# Fitting a minibinder to a ThiS family protein

The binder covers a surface of a ThiS family protein from Eubacteriales made of strands, short helical stretches and loops, including the glycine-rich tail. It is a helical minibinder of 67 residues.

Target: MSKIFYYGALREITGRKEEVFDIHDVKGCLASIRVKYGRLAYKEARRSLITLNGISIVSLDNYRTKVKPEDEVRFLTVCGGG

Starting binder: SREEIEAKIASIEQKLKNARKDIRDFEEDKNGKSSVARSYTKDEMQEVRKVVRQLEELLAKLKAKLQ

Backbone model:
Amino acid sequence: MSKIFYYGALREITGRKEEVFDIHDVKGCLASIRVKYGRLAYKEARRSLITLNGISIVSLDNYRTKVKPEDEVRFLTVCGGG
Amino acid sequence: SREEIEAKIASIEQKLKNARKDIRDFEEDKNGKSSVARSYTKDEMQEVRKVVRQLEELLAKLKAKLQ
Repeated sequence: MSKIFYYGALREITGRKEEVFDIHDVKGCLASIRVKYGRLAYKEARRSLITLNGISIVSLDNYRTKVKPEDEVRFLTVCGGG
Repeated sequence: SREEIEAKIASIEQKLKNARKDIRDFEEDKNGKSSVARSYTKDEMQEVRKVVRQLEELLAKLKAKLQ
């Protein structure tokens, strides 16, 4: 199980600071968020700066970045521009 | 390819613009009334700053490839 951390607007939308999902990549994490919290949460998560164990997924494989058990995924929702 | 690198640079620059605006809003918000102040603690904003540094480093590497 991997820990997911919500920041900014996404924390308010989900009502949680963190939770645990059984996921295998970042795309799977986004899909789980959409199923559980709906389309607004999904859109905010896609707009977020996303990290795996503190490393931006832009430096990795973006949405295809693999997620292992015990990994920590952070969604840092930024309000600028939007 | 060159077009792929340029597209990635543009994407990163937009993310930096958005993140830097949030950092500035957080630092300048003396009353705690902004959406950023309601959404982030000081320690949580540190995570945003770490991502900004990572993106700045990546951006420099990508721009160097175009030279």

All structures and binding changes here are computed, not observed in an experiment. Each mutant carries one or more swaps in the binder and is compared with the current lead, the best design so far.

## 1. N18R

Binder N18, in helix 1, rests against V78 and G80 of the target's tail. What does a long, positive arginine do here?

Prediction: Binding is about the same, and the starting design remains the lead. The arginine hydrogen-bonds to the backbone of target R47 and V78, but nearness to R47's positive charge may offset that gain.

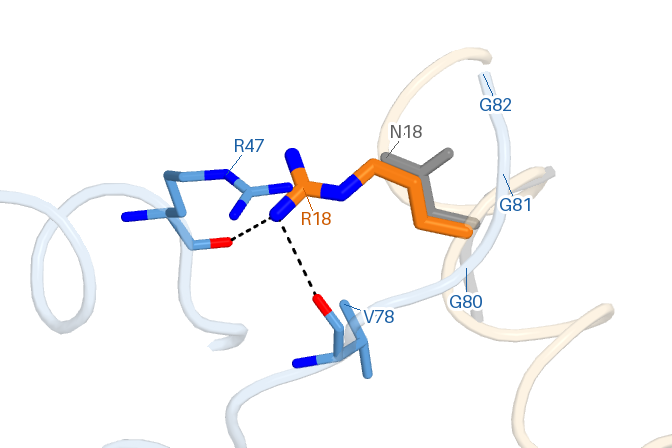
N18R near target R47, V78 and G80–G82, with the old side chain gray, the new one orange and target residues blue. In every panel, a dashed line is a polar contact in that particular model; some don't hold up in repeat predictions, and the text doesn't count them.

## 2. L55S

Binder L55, in helix 3, packs against target V58. How does a small, polar serine compare?

Prediction: The mutant is a far poorer predicted binder. Serine makes no lasting contact with the target, which suggests that leucine's nonpolar bulk is needed against V58.

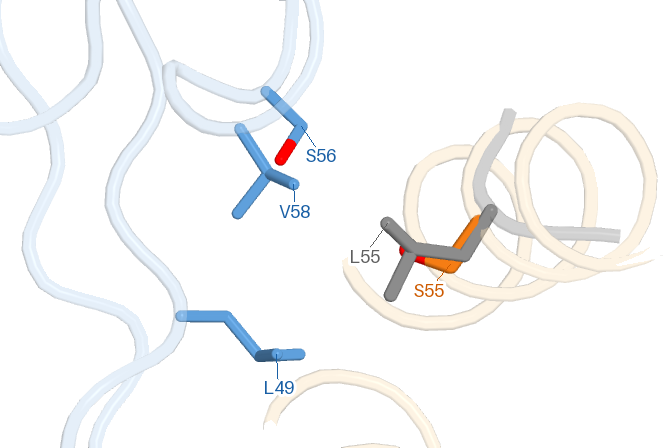
L55S with target L49, S56 and V58.

## 3. N18S

What happens if binder N18, lying against target V78 and G80, shrinks to serine?

Prediction: Little changes in predicted binding. Serine still touches V78 but not G80, so asparagine's extra reach seems to contribute little.

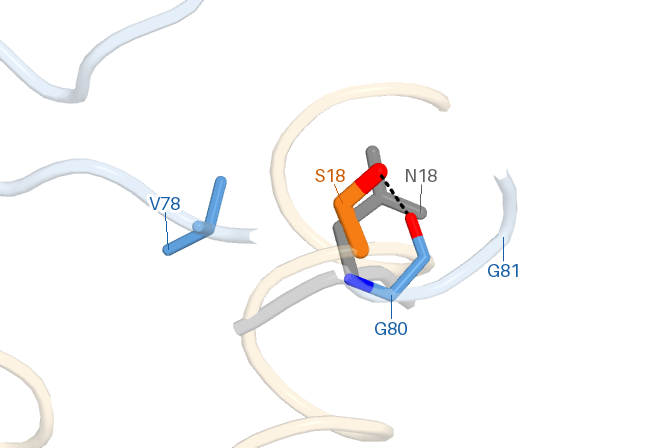
N18S with target V78, G80 and G81.

## 4. V48E/V51E

In helix 3, binder V48 contacts target L76, and binder V51 contacts target L49. What follows when both become glutamate?

Prediction: This is a much poorer predicted binder, with no reliable placement on the target. Burying negative charges against leucines is probably costly, though the effects of the two swaps cannot be separated.

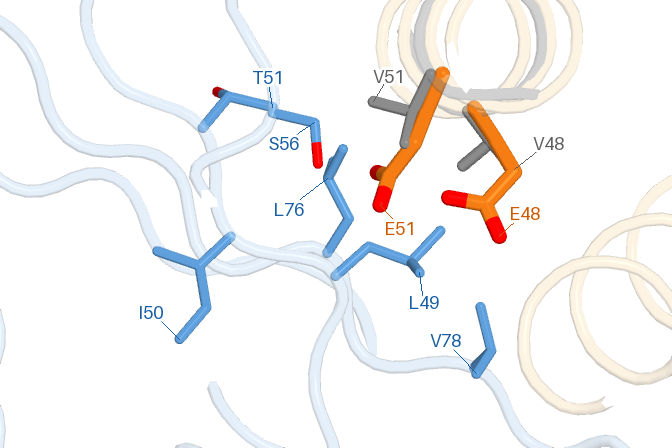
V48E/V51E laid onto the earlier design's pose, with target L49, T51, L76 and V78.

## 5. N18R/S39Q

Binder N18 touches target V78 and G80, while binder S39, in helix 2, touches target G8. How do arginine and glutamine fare together?

Prediction: The pair makes a better predicted binder and becomes the current lead. Both residues keep their predecessors' partners, with binder R18 also near target R47, so the contacts hardly explain the gain. Since N18R alone is neutral, S39Q appears to matter, either by itself or together with the arginine.

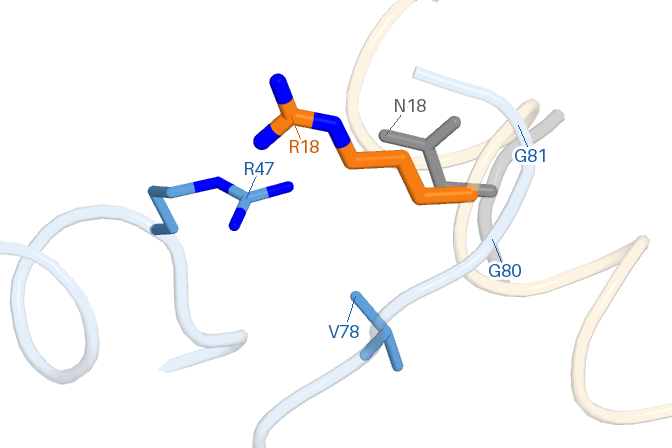
The N18R swap with target R47, V78, G80 and G81.

## 6. A19P/Y40H

Binder A19, in helix 1, only grazes target L49 and V78. Binder Y40, in a loop, packs against target Y7 and G8 and hydrogen-bonds to the T77 backbone. What do proline and histidine do?

Prediction: The mutant is a far poorer predicted binder. Proline presses against L49 and V78, but histidine holds no stable contact, and binder Q39 leaves target G8. Losing the tyrosine, straining the helix with proline, or both could be responsible.

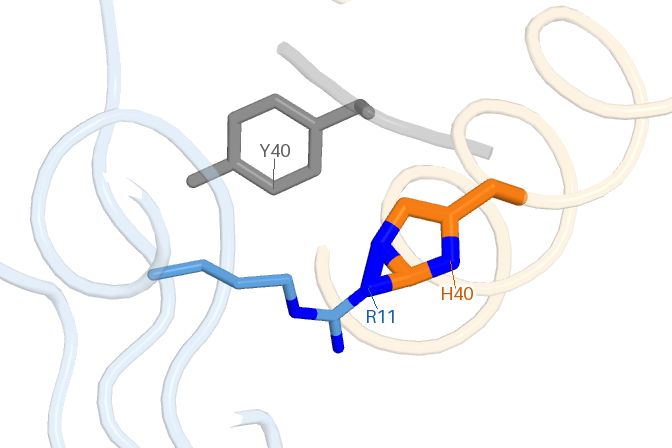
Y40H with target R11, the old binder laid onto the new pose.

## 7. K17L/Y40L

Binder K17, in helix 1, has no regular target partner, whereas binder Y40 meets target Y7, G8 and T77. What if both become leucine?

Prediction: The result is a poorer predicted binder. Binder L17 stays off the target, and L40 packs against target Y7 and V78 but cannot supply the hydrogen bond to T77. Binder R18 and K21 also lose packing on the tail. Position 40 is the likelier cause, although neither swap is tested alone.

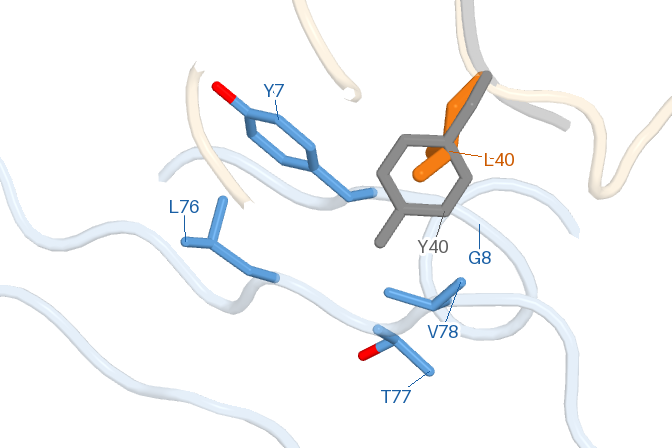
The Y40L swap with target Y7, G8, L76, T77 and V78.

## 8. L58I

Binder L58, in helix 3, lies against target V58. Does its isomer, isoleucine, behave differently?

Prediction: The mutant is a comparable predicted binder, and the lead stays. Isoleucine touches target V58 and S59, while binder K8 and K15 lose contacts with V58. Either nonpolar shape seems acceptable here.

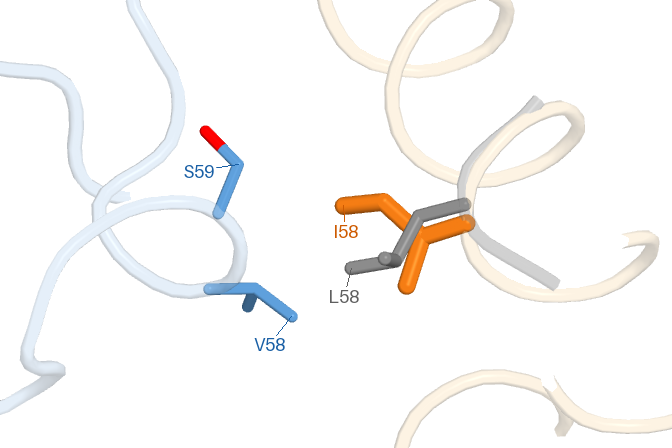
L58I with target V58 and S59.

## 9. L55V

Binder L55 also lies against target V58. What is the effect of valine, still nonpolar but one carbon shorter?

Prediction: Valine gives a much poorer predicted binder. It merely brushes target S56, and binder K15 loses target L49 and V58. Taken with L55S, this suggests that position 55 needs leucine's reach, and that being nonpolar is not enough.

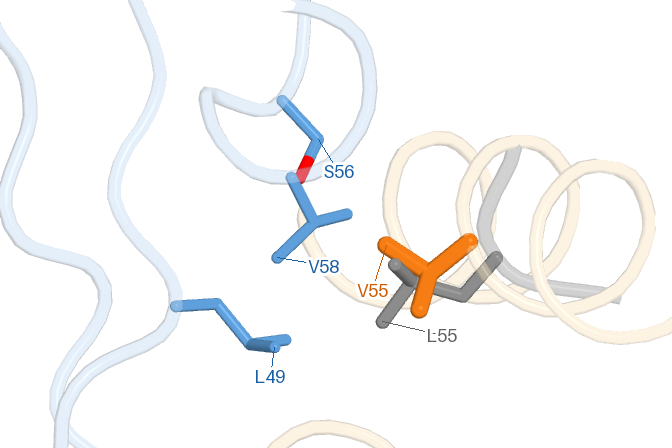
L55V with target L49, S56 and V58.

## 10. K15L

Binder K15, in helix 1, runs alongside target L49 and V58. How does leucine compare with this lysine?

Prediction: The mutant is a better predicted binder and takes over as the current lead, keeping N18R/S39Q. Leucine packs against target L49, and binder R18 now hydrogen-bonds to the backbone of target R47 and V78. A nonpolar patch probably suits leucine better than a charged side chain, which must shed water to approach it.

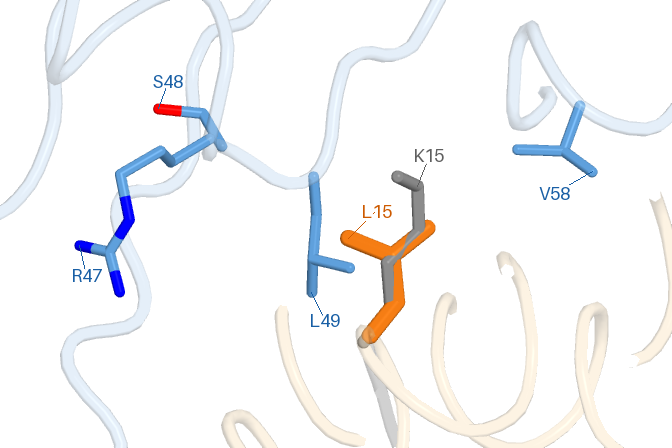
K15L with target R47, S48, L49 and V58.

## 11. S35P

Binder S35, in helix 2, makes no lasting target contact. Does a rigid proline matter here?

Prediction: Binding is essentially unchanged, and the lead stays. Proline is also clear of the target, and the binder apparently accommodates its ring.

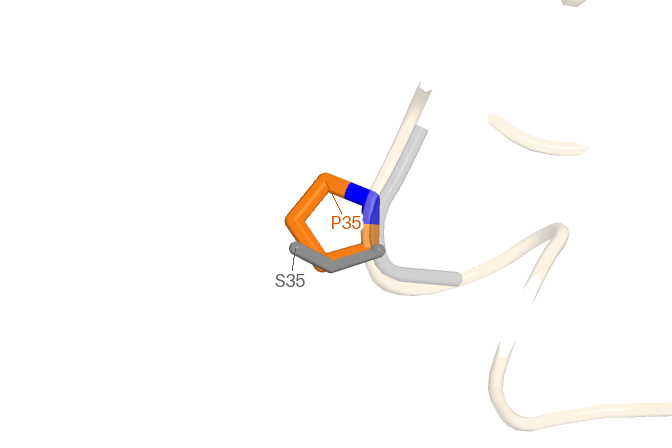
S35P, with no target residue close enough to draw.

## 12. K17R

Binder K17 sits outside the interface. What comes of exchanging it for arginine?

Prediction: The mutant is neither a better nor a poorer predicted binder, and is not kept. Arginine preserves the charge and finds no target partner, though neighboring R18 loses its touch on target C79.

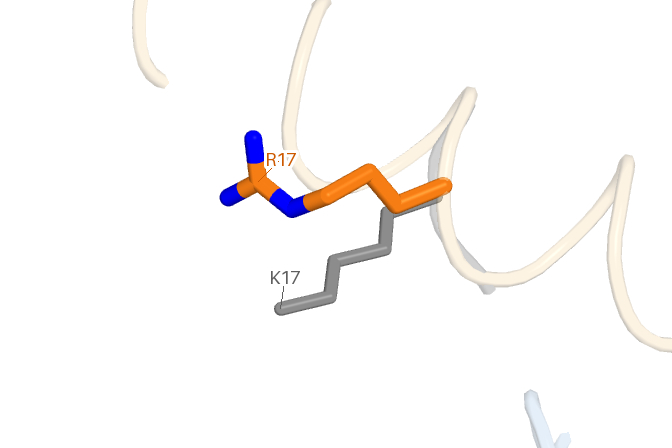
K17R, with no target residue within drawing range.

## 13. R20N/K30P

Neither binder R20, in helix 1, nor binder K30, in a loop, engages the target. What if they become asparagine and proline?

Prediction: The mutant is about level with the current lead, which stays. The new residues also remain off the target, probably why removing these positive charges matters little.

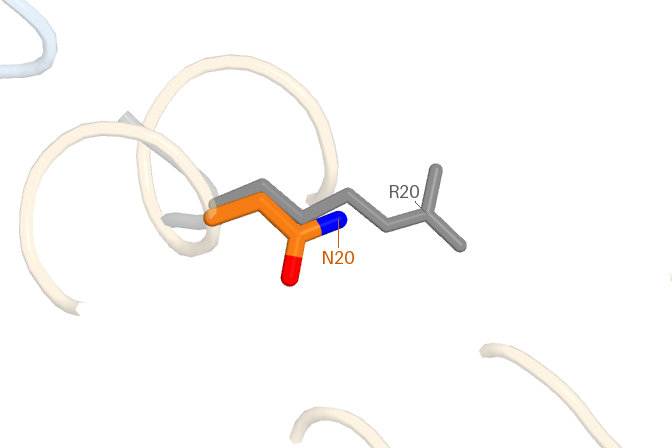
The R20N swap, with no target residue near enough to show.

## 14. R18V

Binder R18 now packs against target R47, V78, C79 and G80 and hydrogen-bonds to the backbone of R47 and V78. How does valine do instead?

Prediction: Valine makes a poorer predicted binder. It touches V78 and G80, but its side chain cannot hydrogen-bond. Arginine seems to be worth its charge repulsion in this lead, although asparagine, serine and arginine are nearly equivalent in the starting design. A residue's value can depend on the rest of the binder.

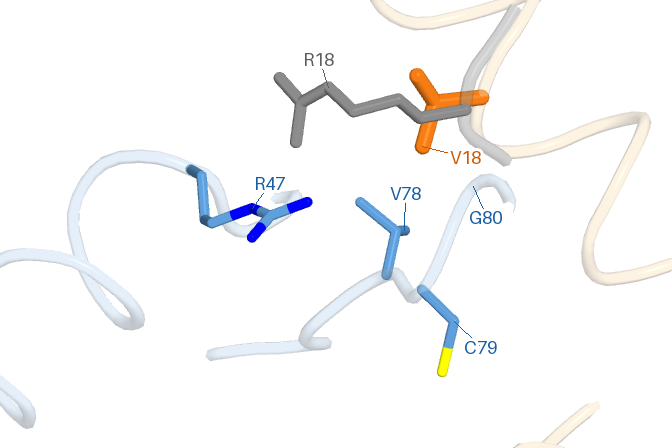
R18V with target R47, V78, C79 and G80.

## 15. K65L

Binder K65, near the end of helix 3, has no steady partner on the target. What does leucine change?

Prediction: This is a similar predicted binder, and the lead is unchanged. Unlike the leucine at position 15, this one meets no target surface, so it likely has nothing to offer the interface.

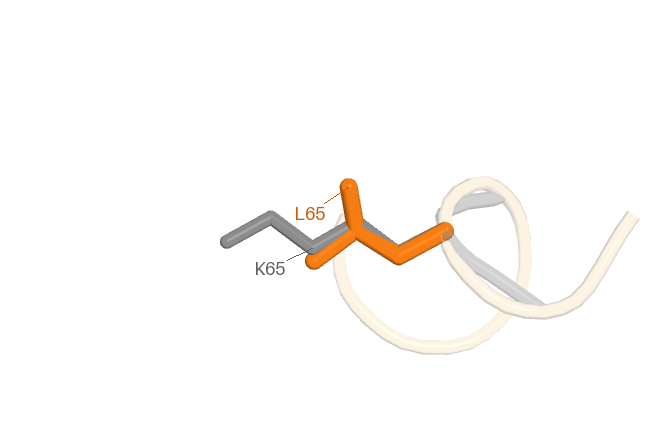
K65L, with no target residue close enough to draw.

## 16. K17R/K50D

Binder K17 and K50, the latter in helix 3, both lack regular target contacts. What happens when one becomes arginine and the other reverses its charge?

Prediction: There is no appreciable change in predicted binding, so the lead stays. Neither new residue engages the target. Binder E47 gains a salt bridge to target R74 and packing on L76, evidently without much net benefit.

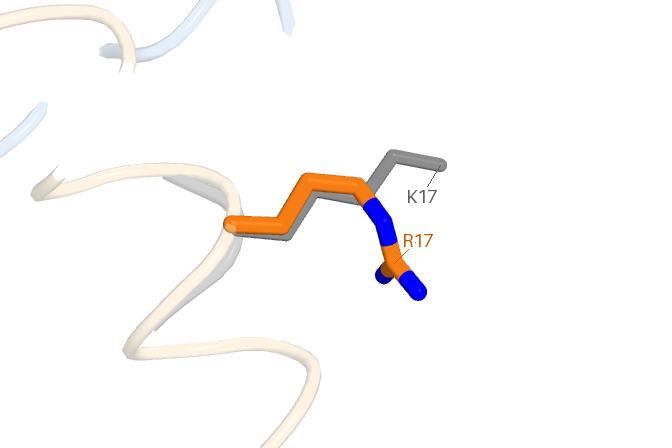
The K17R swap, with no target residue nearby to show.

## 17. A19R/E47R

Binder A19 lightly touches target L49 and V78, and binder E47, in helix 3, skims target L76. What do arginines do at both sites?

Prediction: They make a far poorer predicted binder. Binder R19 packs against target L49 and V78 and hydrogen-bonds to the L76 backbone, but binder R18 loses its backbone hydrogen bonds. The binder's new R47 meets the like charge of target R74. Crowding at position 19, repulsion at 47, or both may outweigh the added contacts.

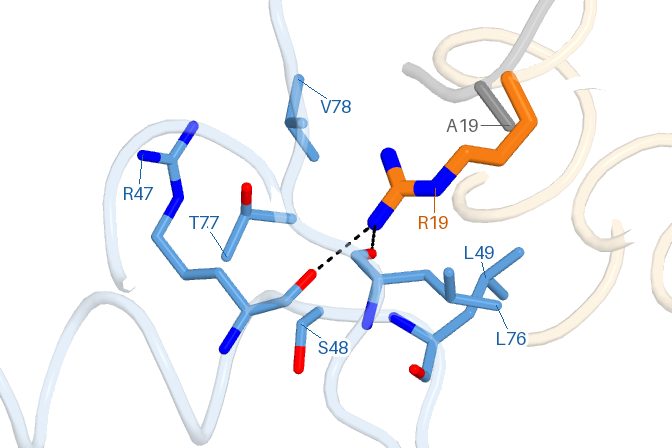
The A19R swap with target R47, S48, L49, L76, T77 and V78.

## 18. V48R

Binder V48 sits against target L76. How does arginine fare in its place?

Prediction: The mutant is a much poorer predicted binder. Arginine retains the L76 contact and hydrogen-bonds to the target's T77 backbone, but binder R18 loses several contacts, including its hydrogen bond to target V78. A bulky, charged group probably fits this nonpolar spot badly, consistent with the result for V48E/V51E.

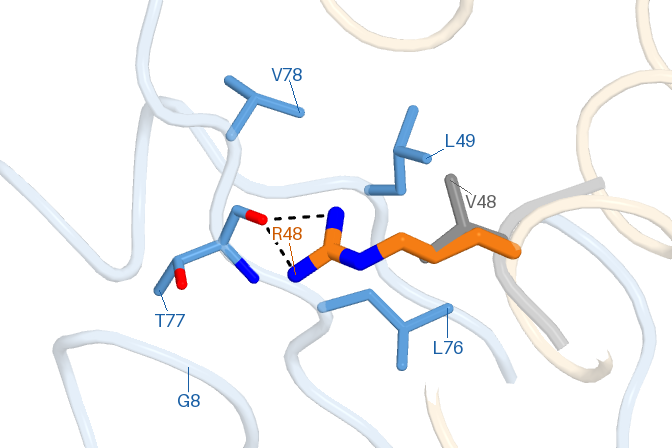
V48R with target G8, L49, L76, T77 and V78.

## 19. Y40S

Binder Y40 covers target Y7 and G8 and hydrogen-bonds to the T77 backbone. What happens with serine, which has a hydroxyl but no ring?

Prediction: Serine yields a far poorer predicted binder. It only grazes target R11, and the tyrosine's contacts are gone. This single swap suggests that the ring both supplies packing and carries the hydroxyl within reach of T77, a combination that histidine and leucine also fail to reproduce.

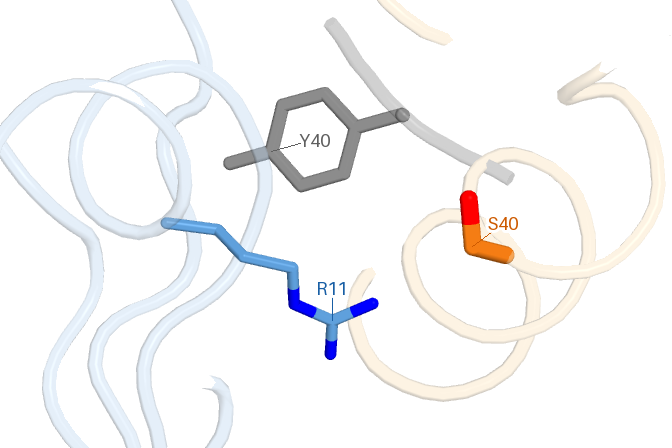
Y40S with target R11, the old binder laid onto the new pose.

## What this target wants from a binder

The best design is mutant 10, which carries K15L/N18R/S39Q. It is a far better predicted binder than the starting design, and its interface is modelled with confidence.

Final binder: SREEIEAKIASIEQLLKRARKDIRDFEEDKNGKSSVARQYTKDEMQEVRKVVRQLEELLAKLKAKLQ

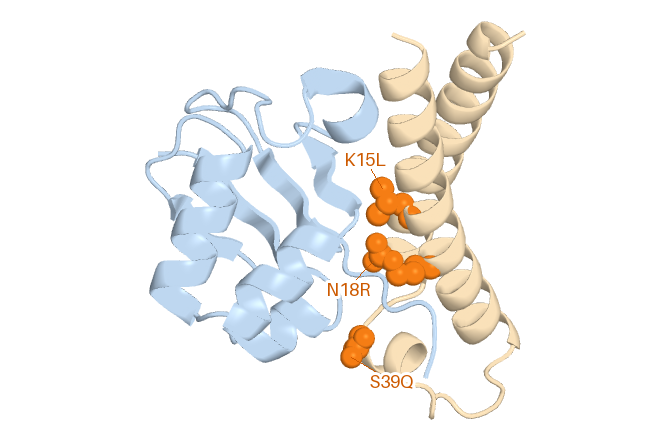
The final complex, with the target pale blue, the binder pale orange and side chains that differ from the start as orange spheres.

The predictions favor closely fitted nonpolar side chains over target L49, V58 and L76. On the binder, that means leucine at 15 and 55, valine at 48 and 51, and leucine or isoleucine at 58.

Along the target's tail and the loop at G8, they favor side chains that can both pack and hydrogen-bond: tyrosine at binder position 40, and arginine at 18 accompanied by glutamine at 39. Binder D22 and Q54 also hydrogen-bond to the target's backbone, and binder E44 forms a salt bridge with target R11, but no mutant tests their importance.

The predictions disfavor shortening binder L55, replacing Y40 or putting charge at 48. Charge at 51, proline or arginine at 19, and arginine at 47 are also suspect, though each appears only alongside another swap. Binder positions away from the interface, such as 20, 30, 35, 50 and 65, tolerate the swaps tried but bring no predicted gain.